Side-chain swaps in a minibinder against 5-formyltetrahydrofolate cyclo-ligase

The surface this binder covers on 5-formyltetrahydrofolate cyclo-ligase from Hallella runs from helices rich in arginine and glutamine to loops and strands that mix nonpolar and charged side chains. The 68-residue binder meets it with two helices. Every structure and binding effect described here is computed, not measured.

Target sequence: MSDIHSLKQQLRQVIRQRKQQYSLEQRQAWSQEIEQALLDHPRLQAARVVMLYYALPDEVDTRQLADTLLKEGKTVILPKCVDKQHIEPRQYTGPDDLAEGIYHLLEPVGKPYDALGSIELIIVPGMSFDSKGHRLGRGRGYYDRFLAQVPQAYKIGVCFDFQRVEQVPVDDNDRVMDEVICNKTL

Starting binder: SEPAARFQRLLARLNKVRRKLRRLKQEGAPGAAILKTAKKELRVQALVVRGYDAFEEDMERKENEELQ

This is the structural model for those sequences.
Amino acid sequence: MSDIHSLKQQLRQVIRQRKQQYSLEQRQAWSQEIEQALLDHPRLQAARVVMLYYALPDEVDTRQLADTLLKEGKTVILPKCVDKQHIEPRQYTGPDDLAEGIYHLLEPVGKPYDALGSIELIIVPGMSFDSKGHRLGRGRGYYDRFLAQVPQAYKIGVCFDFQRVEQVPVDDNDRVMDEVICNKTL
Amino acid sequence: SEPAARFQRLLARLNKVRRKLRRLKQEGAPGAAILKTAKKELRVQALVVRGYDAFEEDMERKENEELQ
Repeated sequence: MSDIHSLKQQLRQVIRQRKQQYSLEQRQAWSQEIEQALLDHPRLQAARVVMLYYALPDEVDTRQLADTLLKEGKTVILPKCVDKQHIEPRQYTGPDDLAEGIYHLLEPVGKPYDALGSIELIIVPGMSFDSKGHRLGRGRGYYDRFLAQVPQAYKIGVCFDFQRVEQVPVDDNDRVMDEVICNKTL
Repeated sequence: SEPAARFQRLLARLNKVRRKLRRLKQEGAPGAAILKTAKKELRVQALVVRGYDAFEEDMERKENEELQ
């Protein structure tokens, strides 16, 4: 096991402990604040093709944002995990493009989106981020592999403020966000 | 595993509540009925979040064992 791998696992554990300190109501209020900051973001306002994520229970909840962007006429893309290492982009046009998969997690089942070069902006989840835009994922490398295929996309990392750290351990394969958006510091 | 079984039971329950809430809003149901279901969604969501923490810790432990 490398020193970087161990440092990443230690940081993930720290973040999990921090998550337990904050209520669902606080997280929901913070998610709404972050979604509003994204809606006010000039790059998101200008983009026609955007990729989001479908939030896991411990992530910033972006479900309302996805529906708002659809109503604005944007093309919305969501990631489907197709194996242990890869995501495939799927177009999202509404709730019929979601289906229950393993563990009853909703997954995107919309039309495959093949025009990767057209993705202008991607909102990226993570366990942690630092001020230089380094991202700690859950350890499977999904986004690092996918982001390599869309170098033209403006990358916004999103997390709760408590998930920020001074320095994220990095290795050669880690991708750097163009910007990180979180709720205001308390 | 026990964390996985618990998590998927809780998530299935959350999905059901969310479908009901969407249906009520589409039907133009009374505000009181929408509020009642929204409060239930919050309670179940809190259980899902807690269950997911245990589930994810279990999955990470199994992945670390595979890297040995």

Each step alters the reference, the best design so far, which at first is the starting binder.

What consequence does E56R have for binding? Predicted binding becomes weaker. On the binder's second helix, Glu56 forms salt bridges with the target's Arg16 and Arg138, despite lying near its Asp58. Arginine loses those bridges and puts positive charge beside target Arg138, which probably repels it.

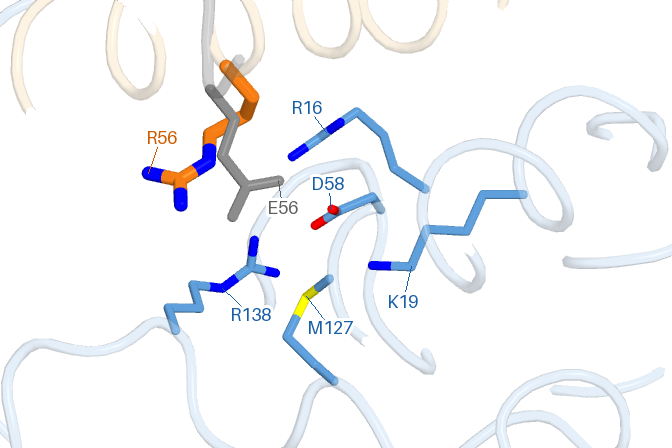
E56R near target Arg16, Asp58 and Arg138, with the old side chain gray, the new one orange and target residues blue. The close-ups each come from a single predicted structure, whose polar contacts are dashed; some don't hold up in repeat predictions, and the text doesn't count them.

Does pairing A12R with E56S reduce binding? Yes, it is predicted to. On the binder's first helix, Arg12 keeps alanine's contact with target His104 and adds a hydrogen bond, but binder Ser56 only grazes target Arg16. Binder Gln45 also loses its hydrogen bond to target Gln28. The missing salt bridges are a plausible cause, though neither swap is tested alone.

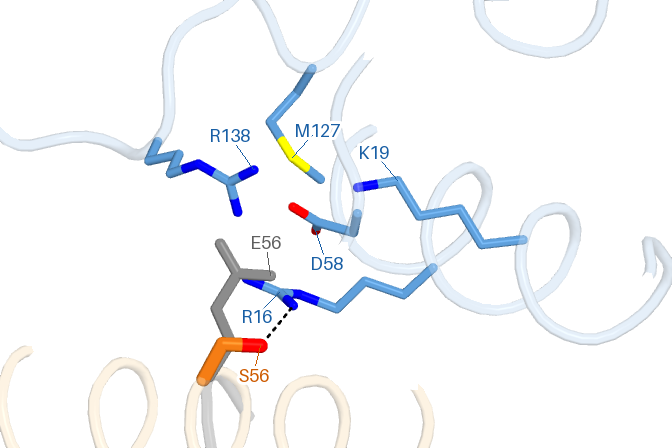
E56S with target Arg16, Asp58 and Arg138.

Assuming the V48L variant were built, would it beat the reference? Probably not; it is expected to fall far short. Val48, on the binder's second helix, rests against target Pro57, and with leucine the binder cannot be placed reliably. The spot may be too tight for a longer side chain.

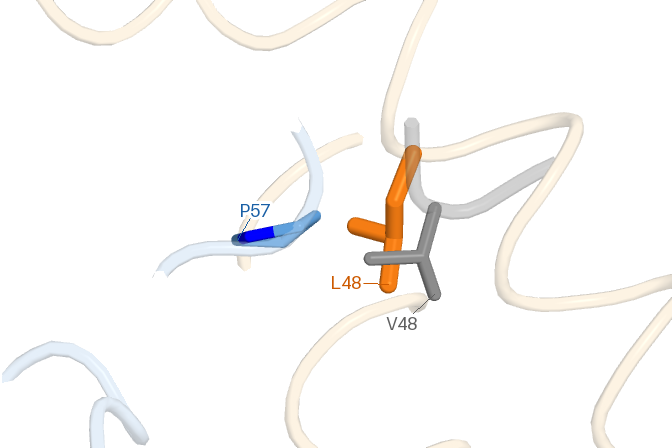
V48L beside target Pro57.

With Q8G and E63F together, does binding drop? No, predicted binding climbs, and this variant becomes the reference. Glycine gives up most of binder Gln8's packing against target Tyr103 and His104. Binder Phe63 replaces a salt bridge to target Arg140 with packing against that residue and neighboring Gly139, while binder Asn15 gains contact with target Leu106. Either swap could be responsible.

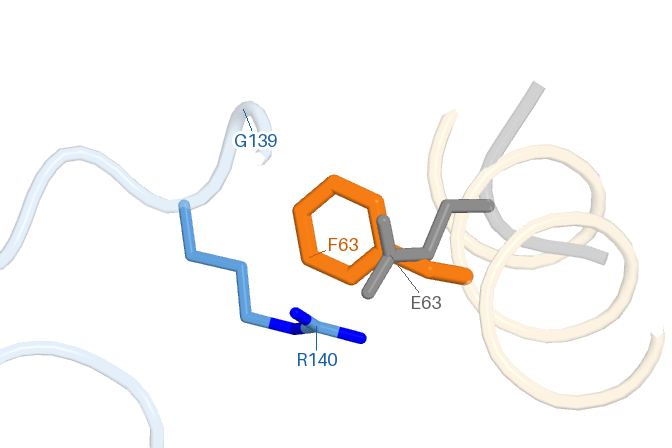
E63F with target Gly139 and Arg140.

Does N15R damage binding? It does; modelled binding suffers badly. Asn15, on the binder's first helix, hydrogen-bonds to target Glu100 and the backbone of target His104. Arginine keeps the backbone bond and forms a salt bridge with that glutamate, but binder Arg19 loses its own bridge there, and binder Ala12 and Arg22 lose their packing. The longer side chain seems to unsettle its neighbors.

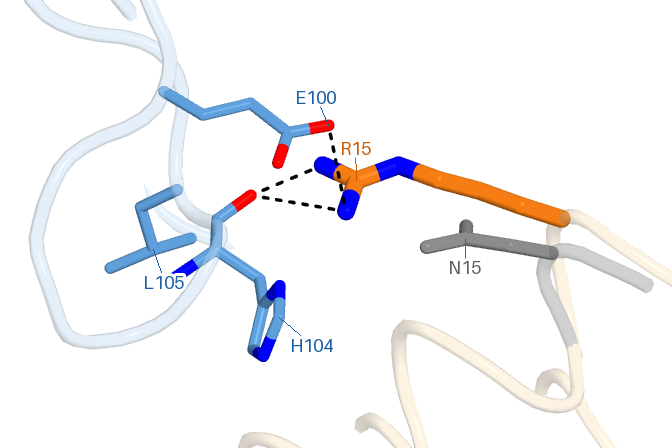
N15R near target Glu100 and His104, with the old binder laid onto the new pose.

What do Q45M and E60Q together do to binding? Predicted binding is essentially unchanged, so the reference stays. Binder Met45 keeps contact with target Leu24 and trades a hydrogen bond to target Gln28 for packing against target Pro57. Binder Gln60 gives up a salt bridge to target Arg16. The effects may cancel, or both may be small.

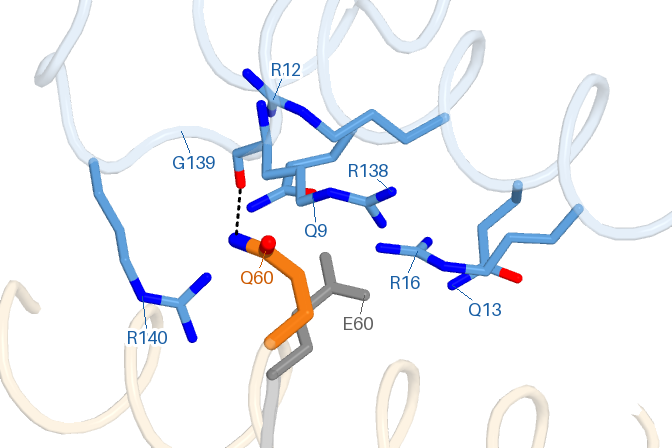
E60Q among target Arg16, Arg138 and Arg140.

Does D53N reduce binding? No, computed binding holds about level, and the swap is not kept. In this reference, binder Asp53 only brushes target Gln20, and asparagine has similarly faint contact with target Arg16 and Gln20, so little appears to be at stake.

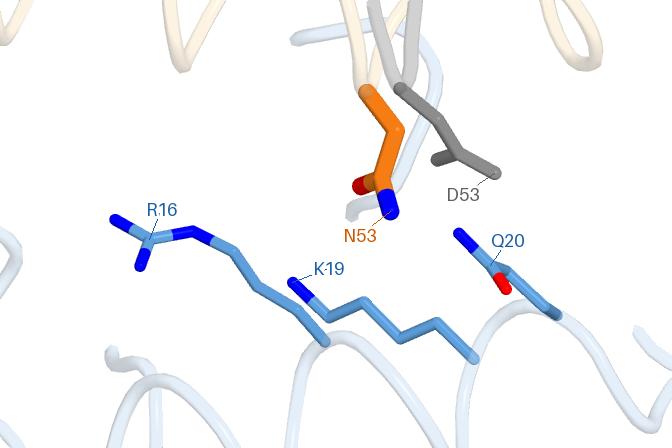
D53N with target Arg16, Lys19 and Gln20.

Would a Y52L variant, if built, outdo the reference? Most likely, yes: predicted binding improves, and the swap is carried forward. Tyr52, on the binder's second helix, lies against the target's Leu56, Pro57 and Asp58, a loop that leucine hardly reaches. Elsewhere, binder Leu14 gains contact with target Pro57 and binder Leu42 with target Leu24 and Glu25, while binder Phe7 and Asn15 lose some packing. Removing the bulky ring may let the helices settle differently.

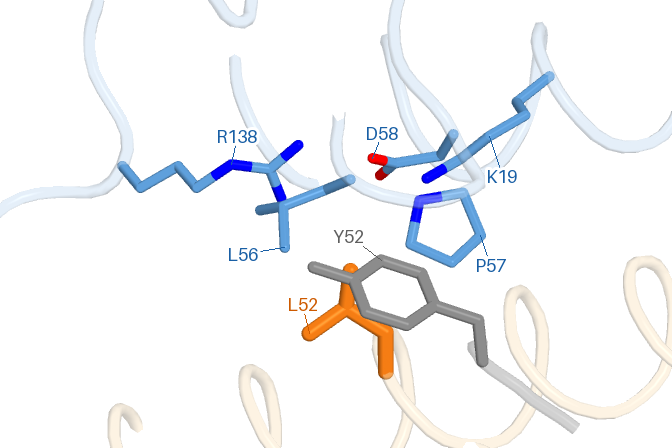
Y52L with target Leu56, Pro57, Asp58 and Arg138.

Does binding drop in a variant with D53H and E57D? Yes, it drops in the prediction. Binder Asp53 now forms a salt bridge with target Lys19, which histidine exchanges for packing there and a hydrogen bond to target Asp58. Shortening binder Glu57 gains a salt bridge with target Arg16 but loses a hydrogen bond to target Gln13, and binder Asn64 loses its bond to target Gln9. The losses apparently outweigh the gains.

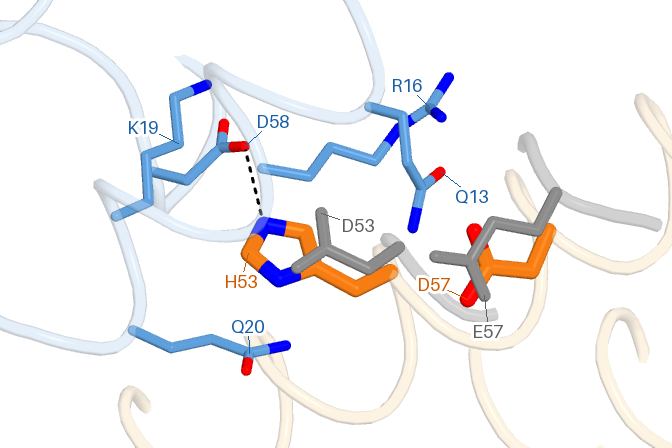
D53H and E57D with target Gln13, Arg16, Lys19 and Asp58.

Do N15K and L42H damage binding? They do; predicted binding suffers greatly, and no dependable bound arrangement emerges. In the reference, binder Asn15 hydrogen-bonds to target Glu100 and His104, and binder Leu42 leans on target Leu24 and Glu25. Lysine cannot reproduce an amide's bonding pattern and histidine is more polar than leucine, so either could be at fault.

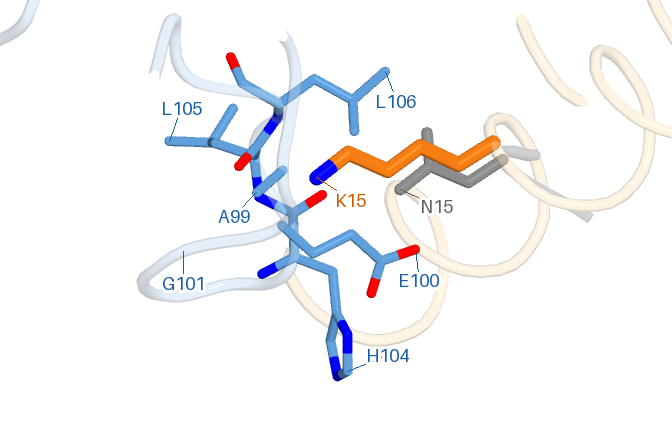
N15K near target Glu100 and His104, with the variant laid onto the earlier design's pose.

What consequence do L14D and V48D have? Binding is predicted to become much weaker, and the binder's position is left uncertain. Binder Leu14 and Val48 both touch target Pro57, each from its own helix. Burying negative charges against that nonpolar ring, without partners to replace the lost water, is probably costly.

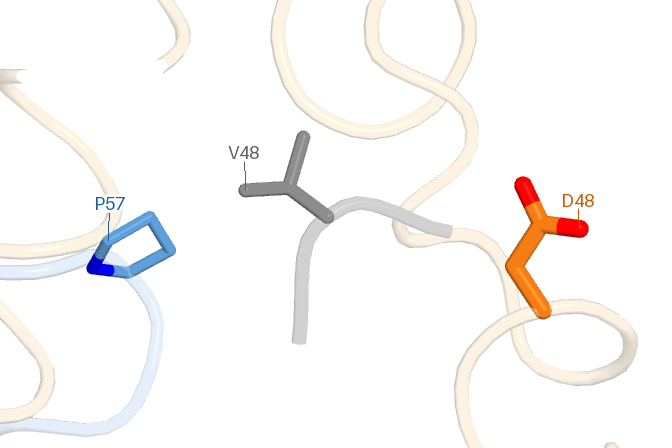
V48D beside target Pro57, with the variant laid onto the earlier design's pose.

Does combining L11M with V48A reduce binding? No, it increases predicted binding, and both swaps enter the reference. Binder Met11 keeps leucine's contacts with target His104 and Leu105 and also reaches target Pro57, which binder Ala48 still touches. Binder Arg22, Leu42 and Leu52 gain packing, though binder Leu14 leaves the proline. A flexible side chain and a small one may fit well together around that ring.

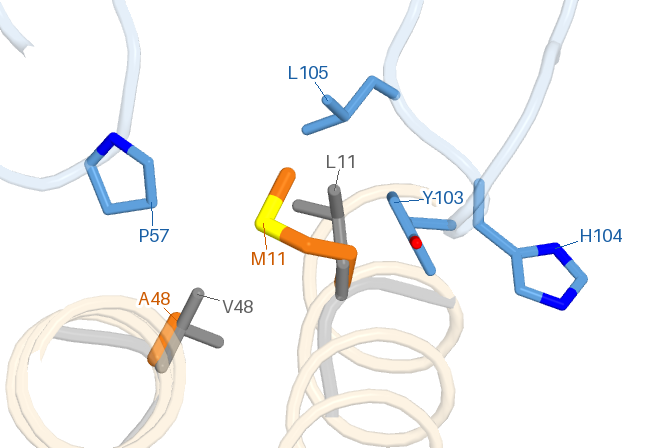
L11M and V48A with target Pro57, His104 and Leu105.

If the R19W variant were built, would it beat the reference? Probably not; they are predicted to be about even, and the reference stands. Binder Arg19 forms a salt bridge with target Glu100, whereas tryptophan finds no lasting partner, and binder Leu42 loses contact with target Gln28. That bridge appears dispensable.

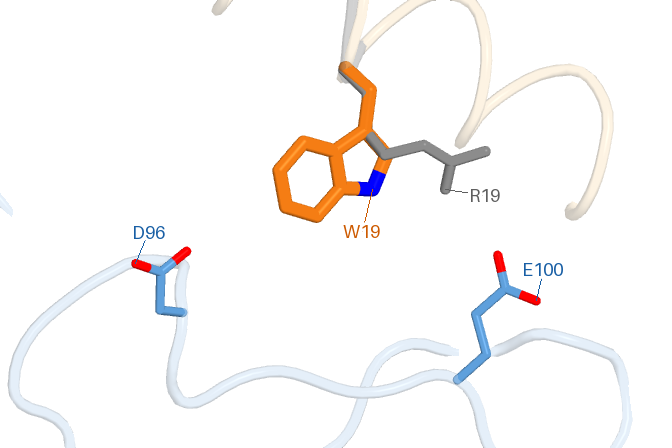
R19W with target Asp96 and Glu100.

With E57L, does binding drop? No, it holds roughly steady in the model, and the swap is set aside. Leucine keeps binder Glu57's packing against target Arg16 but loses its hydrogen bond and packing with target Gln13, suggesting that these contribute little on their own.

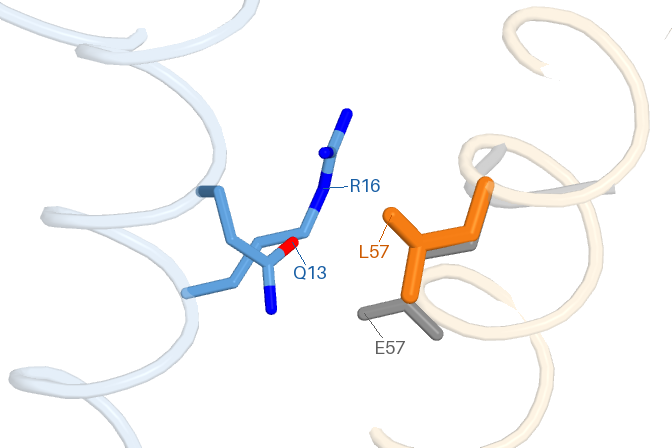
E57L with target Gln13 and Arg16.

Do R18I and V49Y harm binding? They do; computed binding suffers severely. Replacing binder Arg18 removes a like charge near target Arg63, along with most of the packing there. Binder Tyr49 keeps valine's contacts with target Lys19, Pro57 and Asp58, reaches target Arg27 and hydrogen-bonds to the lysine's backbone. Binder Gln45, however, loses its packing and backbone hydrogen bond with target Pro57. Crowding is possible, but the contacts do not clearly explain so large a fall.

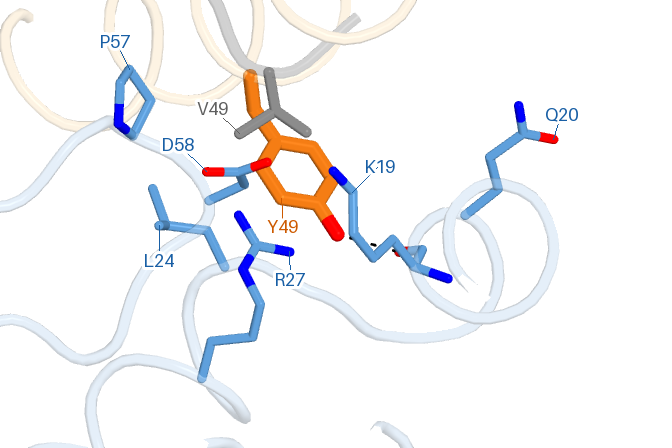
V49Y with target Lys19, Arg27, Pro57 and Asp58.

The best design overall carries Q8G, L11M, V48A, Y52L and E63F. It is predicted to bind far better than the start, with a confidently modelled interface.

Final binder: SEPAARFGRLMARLNKVRRKLRRLKQEGAPGAAILKTAKKELRVQALAVRGLDAFEEDMERKFNEELQ

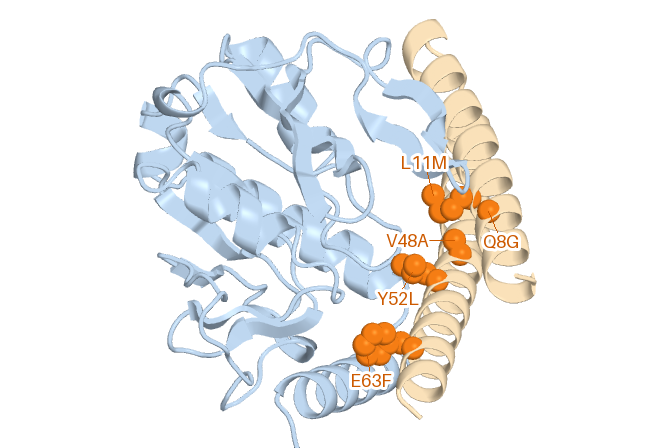
The whole final complex, with the target pale blue, the binder pale orange and side chains that differ from the start as orange spheres.

What does this target want from a binder? The predictions favor modestly sized nonpolar side chains around the target's Pro57 loop: binder Met11, Ala48, Val49 and Leu52. They also favor a short amide at binder position 15, bonded to target Glu100 and the His104 backbone, and glutamate at binder position 56, facing target Arg16 and Arg138. Binder Gly8 and Phe63 are supported only as a pair, as are Met11 and Ala48, and in the final model the phenylalanine rests against target His5. Binder positions 19 and 57 look more forgiving.

The predictions argue against leucine at binder position 48 and arginine at 15 or 56. On the less direct evidence of paired swaps, they also discourage acidic side chains beside target Pro57 and a large ring at binder position 49.